The target is a lipocalin-like domain-containing protein from Pleosporales.

Target sequence: MVLPNHIATSLGGTWLFINQSHASRVDLNGNIKSRDNFGRHPVGQIIYDPAGYMSASISSTDPEHIPPTRNPDEATDADRALMSKHSLAYSGQLHVEWENSTATVGRLIHGPLVMSSHTSWLGTNQSRNYILTKNASETLGRDILHLWLKGSDGTANLYWVRADAS

Starting minibinder sequence: MSFLEKAIKLSKESPGFNEFVLKALEKLKEKPDEEIVDLIDSFVRNMIDRGYSEKDALVIFKLKALSYLDENGEVDFDFLR

Structure prediction before any mutation:
């Protein structure tokens, strides 16, 4: 499915991860809970293709989140759990809820997912709200994509800057 | 040129900048805190080593600094740790 042209032009391209934040999140006991599994210096990118496909990846770079071996055949179950807990990658189609969306504000869908490191997400839709801030002084002349999702235990906010070819 | 100086230069050459982040970087250049300057260098260098362009790495550093700007116009550089 192809995106509407003005939305494809606005959202298309490569987005580099800046950071994330969460509004207050609480567990079942009322304690404040963090979901910052990607550490202090996460890296990542999202690619939105005009043909209606997307790819997303985020990983922690914290040393304690990186197992000691580079060879996956040598990874222990604990190493695999560590890597899985601190990274996320998926790809699939990209859709926009056009009736409630503009070029800069709306709701998009990552999915149906063809690939996901969280394999329970295969074939599912992962909806996100978006706010695009274009080329303003407070964004250092760069486009900023704010993807956010409100869950039962708080709001996740992820911020991305459009990659510059130069 | 240090990555601190390159970040300041990029702000002056770009169509947009945040005046408080720029002031914080210029203050740091004028009266250096060696630990913070080293943290900036490590942050940017690590990004470049991971495949980011220098320009994108510097922009991401400045955007993170902007997100840690407090109510007094000061940047909390602890995010670099």

Every structure and binding outcome we discuss is a computer prediction, not a measurement.

## Candidate 1: K62R

If K62R goes ahead, it is predicted to roughly match the template, our best design so far. Lysine and arginine on binder helix 4 both rest against target Leu140, so the similar chemistry probably explains the tie. We keep lysine.

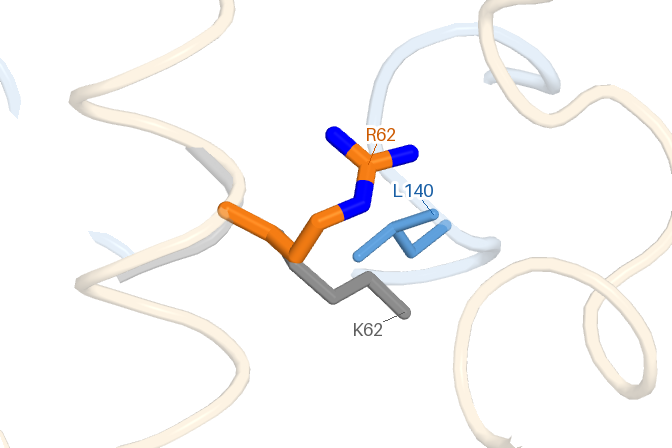
K62R beside target Leu140, with the old side chain gray, the new one orange and target residues blue. These views use one predicted model apiece and draw its polar contacts as dashes; the discussion ignores those that don't recur across predictions.

## Candidate 2: P15Q, L80R

The status of P15Q with L80R is diminished predicted affinity. In the template's loops, Pro15 grazes target Gly141, and the Leu80 backbone hydrogen-bonds to target His41. The candidate cannot be placed reliably, so contacts cannot tell us why it suffers.

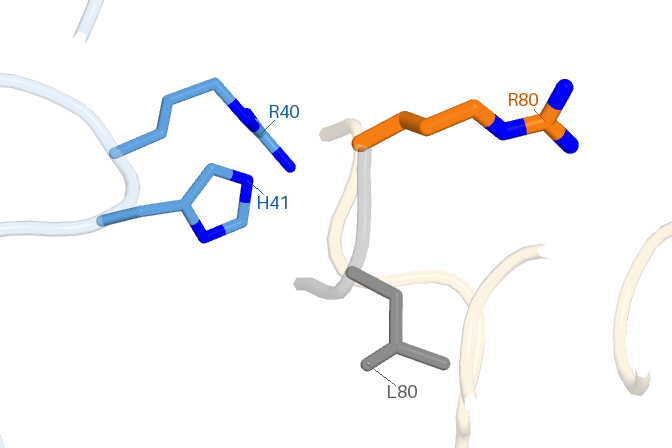
L80R, laid onto the template's pose, near target Arg40 and His41.

## Candidate 3: L63M

L63M leaves modelled target engagement about level. Leucine on binder helix 4 touches the target's hydrophobic Ile18, Leu140, Ile144 and Val161. Methionine keeps Ile18 but trades the others for Glu138 and Thr139. New contacts elsewhere with target Leu140 may compensate. Leucine stays.

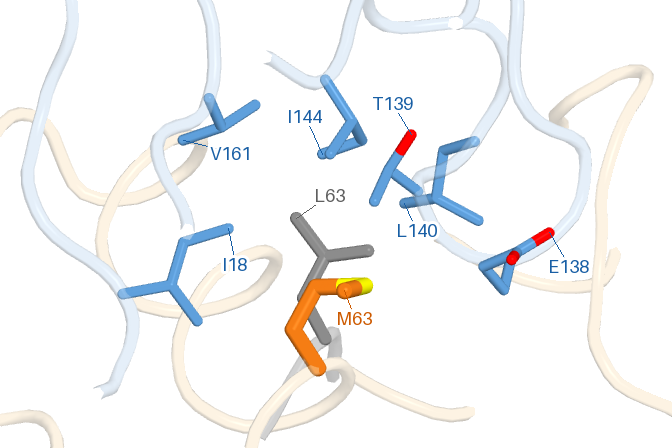
L63M among target Ile18, Glu138, Thr139, Leu140, Ile144 and Val161.

## Candidate 4: S11I, F20D, F43R

Per the model, S11I, F20D and F43R together probably boost affinity greatly. On binder helix 1, Ile11 reaches target Leu140, a hydrophobic pairing that serine lacks. On helix 3, Arg43 lies against target His41 as phenylalanine does, but adds a hydrogen bond. Binder position 20 makes no lasting contact either way. We cannot divide the credit, and all three enter the template.

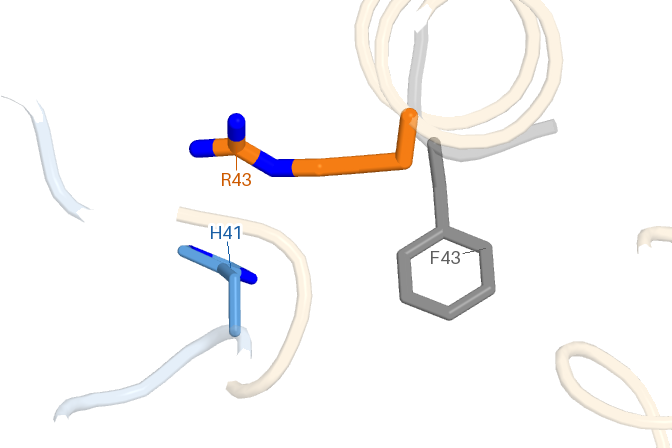
F43R beside target His41.

## Candidate 5: R50F

Carrying R50F, the binder improves in predicted binding. Arginine on binder helix 3 touches target Thr61, while phenylalanine also reaches target Val43, which plausibly suits its nonpolar ring. This becomes our template.

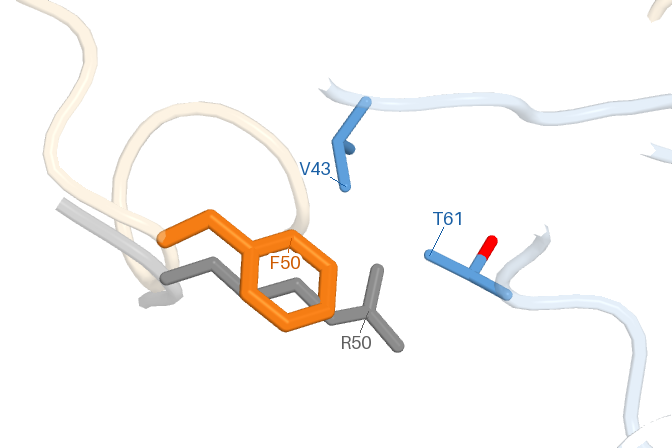
R50F with target Val43 and Thr61.

## Candidate 6: L10F, R43K, Y52G

Engineered into the template, L10F, R43K and Y52G sharply loosen computed binding. No dependable pose emerges, so consider what we replace. Binder Leu10 touches target Leu140, Arg43 bonds to target His41, and Tyr52 covers target Leu16 and Val43 while bonding to the Gly44 backbone. Losing that ring could be costly, though its effect is not isolated.

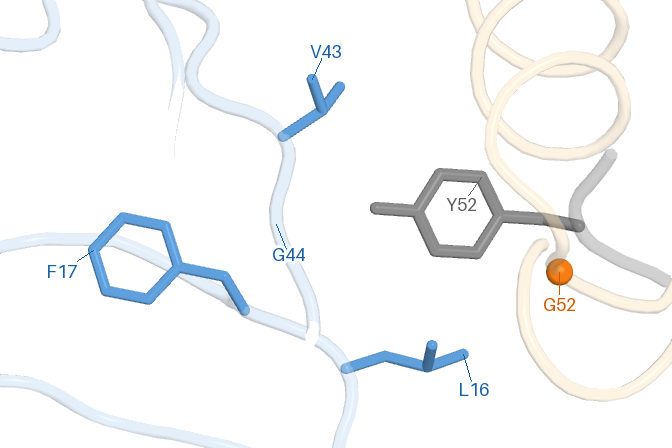
Y52G near target Leu16, Phe17, Val43 and Gly44.

## Candidate 7: V59M, D78L

If V59M and D78L go ahead, the template is expected to remain much the better binder. On binder helix 4, methionine exchanges valine's contact with target Arg142 for Thr139 and Leu140. Replacing the binder's loop residue Asp78 removes both a salt bridge and a backbone hydrogen bond to target Arg40. Leucine cannot pair with that charge, which probably contributes.

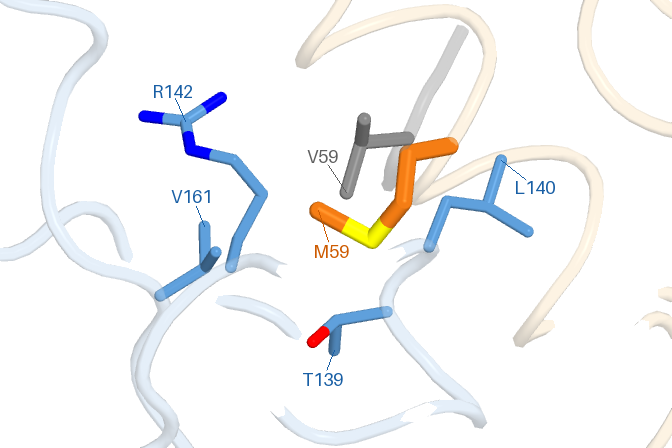
V59M among target Thr139, Leu140, Arg142 and Val161.

## Candidate 8: R43P, K55T

For R43P with K55T, the verdict is greatly diminished predicted affinity. Proline loses the hydrogen bond to target His41 and may distort binder helix 3. On helix 4, short, neutral threonine gives up lysine's salt bridge to target Asp164. The bridge from binder Asp78 to target Arg40 disappears too.

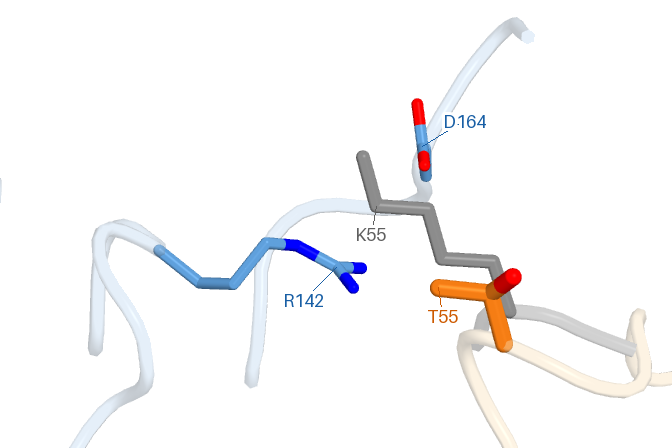
K55T near target Arg142 and Asp164.

## Candidate 9: F50R, K62Q

The effect of F50R with K62Q is improved modelled engagement, and we carry both forward. Binder Arg50 keeps target Thr61 but releases Val43. Binder Gln62 still touches target Leu140, without lysine's hydrogen bond to the Glu138 backbone. Meanwhile, binder Gly16 and Phe17 gain backbone-to-backbone bonds with target Leu140 and Ser137, respectively.

Notice that only K62Q separates this design from the lower-ranked candidate 4. Glutamine therefore appears helpful, perhaps by letting the two loops settle together.

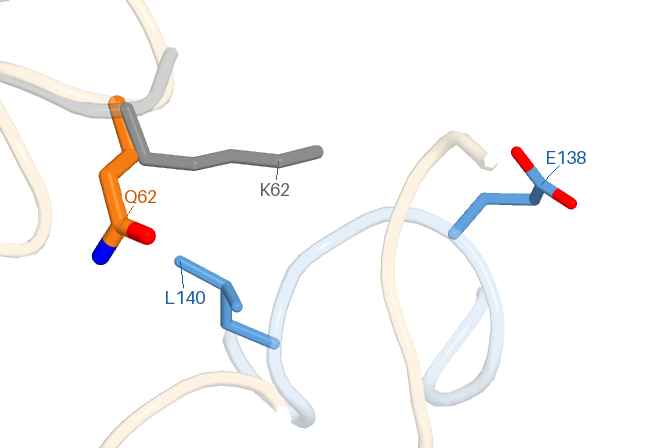
K62Q beside target Glu138 and Leu140.

## Candidate 10: F17M, R50A, L80F

According to the model, F17M, R50A and L80F probably lower affinity. Binder Met17 loses phenylalanine's hold on target Ser137 and Leu140, and neighboring loop contacts vanish, suggesting that the loop loosens. Binder Ala50 touches target Val43 instead of Thr61, while position 80 only skims target His41 either way.

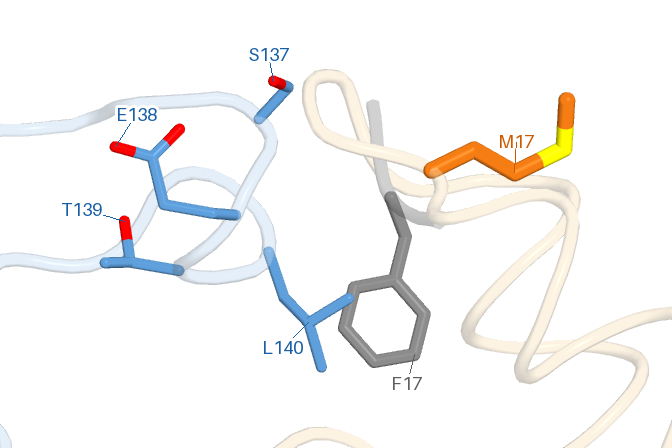
F17M alongside target Ser137 through Leu140.

## Candidate 11: Y52F, Q62R, Y68R

With Y52F, Q62R and Y68R, the binder is severely impaired in predicted binding. Binder Phe52 still covers target Leu16 and Val43, and Arg68 loses only a glancing contact with target Asn19. Binder Arg62 bonds to the target's Glu138 backbone, while the backbone bonds from binder Gly16 and Phe17 disappear. That mirrors candidate 9, hinting that a positive residue here competes with loop pairing.

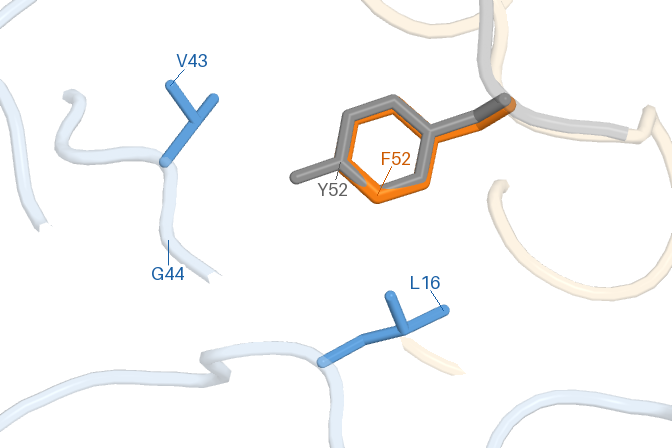
Y52F with target Leu16, Val43 and Gly44.

## Candidate 12: F17L, R81Q

Built into the template, F17L and R81Q weaken computed binding. The backbone bonds survive, from binder Leu17 to target Ser137 and from Gln81 to target Arg40 and His41. However, leucine misses target Leu140, so the larger phenylalanine may matter, although we cannot exclude Arg81's lost charge.

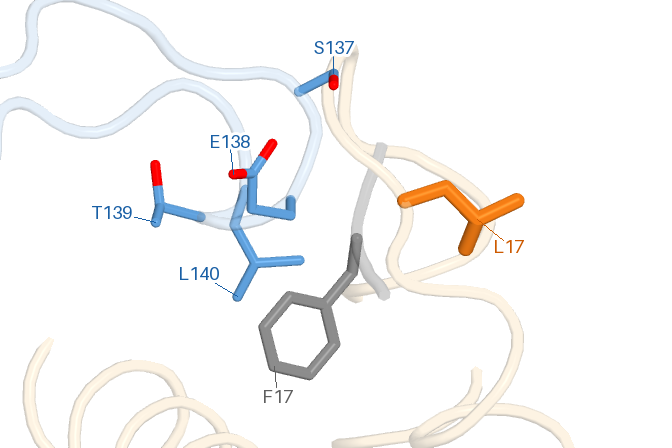
F17L near target Ser137 through Leu140.

## Candidate 13: F17K, N18P

If we make F17K and N18P, the template is predicted to stay the better binder. Binder Lys17 keeps the bond to target Ser137 but loses Leu140. Binder Pro18 meets target Glu138 and Leu140, where asparagine only brushes Glu138. That apparently fails to offset the losses, which include binder Gly16's backbone bond.

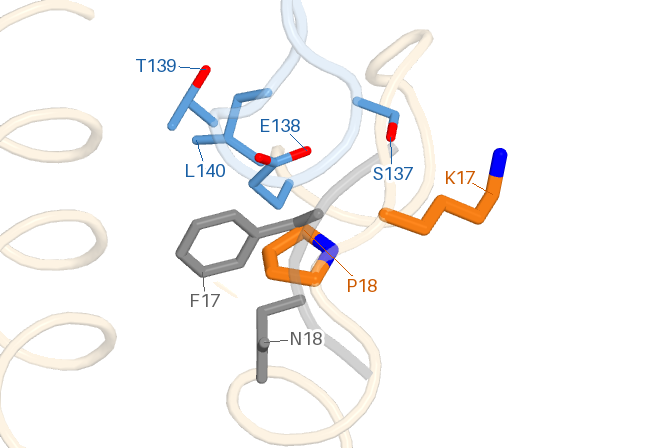
F17K and N18P beside target Ser137 through Leu140.

## Candidate 14: Y52E, K55R, D56N

The result for Y52E, K55R and D56N is far lower predicted affinity. Binder Glu52 largely abandons the hydrophobic target pair Leu16 and Val43. Binder Arg55 keeps the bridge to target Asp164 but approaches the target's positive Arg142, just as neutral Asn56 loses aspartate's bridge to it. Both packing and charge matching seem to suffer.

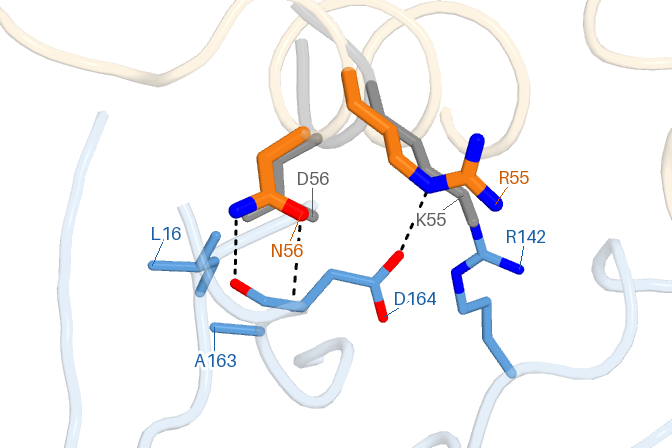
D56N and K55R among target Leu16, Arg142, Ala163 and Asp164.

## Candidate 15: S14W, R43Q, D56L

Together, S14W, R43Q and D56L reduce modelled engagement drastically, leaving no trustworthy pose. In the template, Ser14 touches target Leu140, Arg43 bonds to target His41, and Asp56 engages target Arg142 and the Asp164 backbone. Leucine cannot reproduce aspartate's polar bonds, and tryptophan may crowd the loop, but the cause remains uncertain.

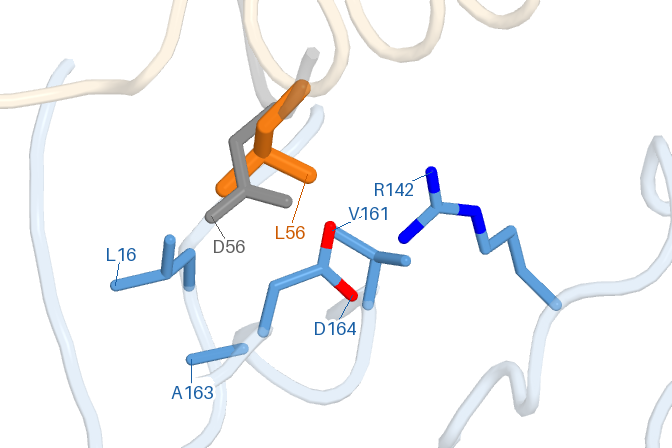
D56L near target Leu16, Arg142, Val161, Ala163 and Asp164.

## Candidate 16: N18Y, K55Y, L66R

The model says N18Y, K55Y and L66R probably lower affinity steeply. Binder Tyr18 expands a faint contact to span target Glu138 through Leu140, adding a hydrogen bond, while Arg66, like leucine, scarcely reaches Glu138. But binder Tyr55 loses the salt bridge to target Asp164, and binder Gly16 loses its backbone bond. Those losses may outweigh the added packing.

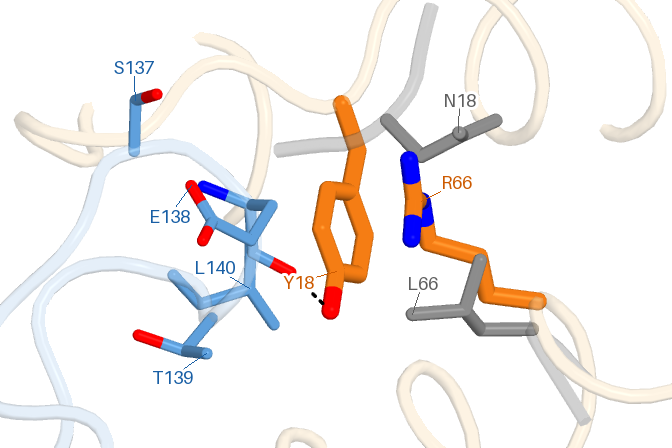
N18Y and L66R alongside target Ser137 through Leu140.

## What the target wants

Candidate 9 is our best overall, with far better predicted binding than the start. It carries S11I, F20D, F43R and K62Q.

Final sequence: MSFLEKAIKLIKESPGFNEDVLKALEKLKEKPDEEIVDLIDSRVRNMIDRGYSEKDALVIFQLKALSYLDENGEVDFDFLR

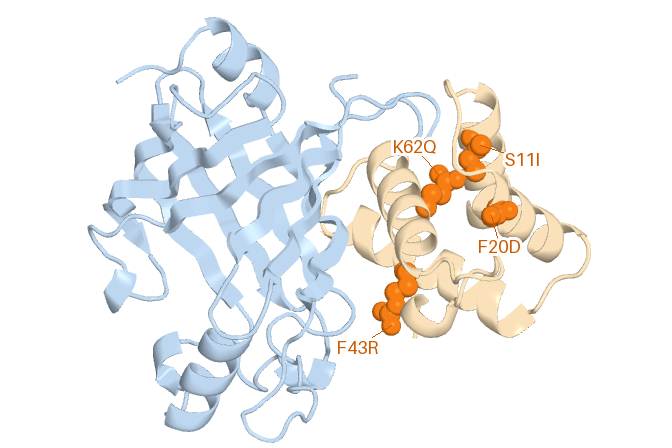
The final complex, with the target pale blue, the binder pale orange and side chains that differ from the start as orange spheres.

The predictions favor hydrophobic cover for the target's strands: an aromatic ring at binder position 52 over target Leu16 and Val43, Ile60 against target Leu16, and leucine or methionine at 63 against target Ile18.

Around that, they favor matched polar partners. Binder Lys55, Asp56 and Asp78 pair with target Asp164, Arg142 and Arg40, respectively, and binder Arg43 hydrogen-bonds to target His41.

At the target's Leu140 loop, they favor a binder with nonpolar Ile11 and Val59, aromatic Phe17, neutral Gln62 and intact backbone pairing. Phenylalanine at binder position 50 helps as a single substitution but is untested alongside Gln62.

Our warnings come from combined substitutions, so hold them loosely: the predictions disfavor breaking the salt bridges, removing the rings at binder positions 17 and 52, or adding bulk at the expense of the loop's backbone bonds.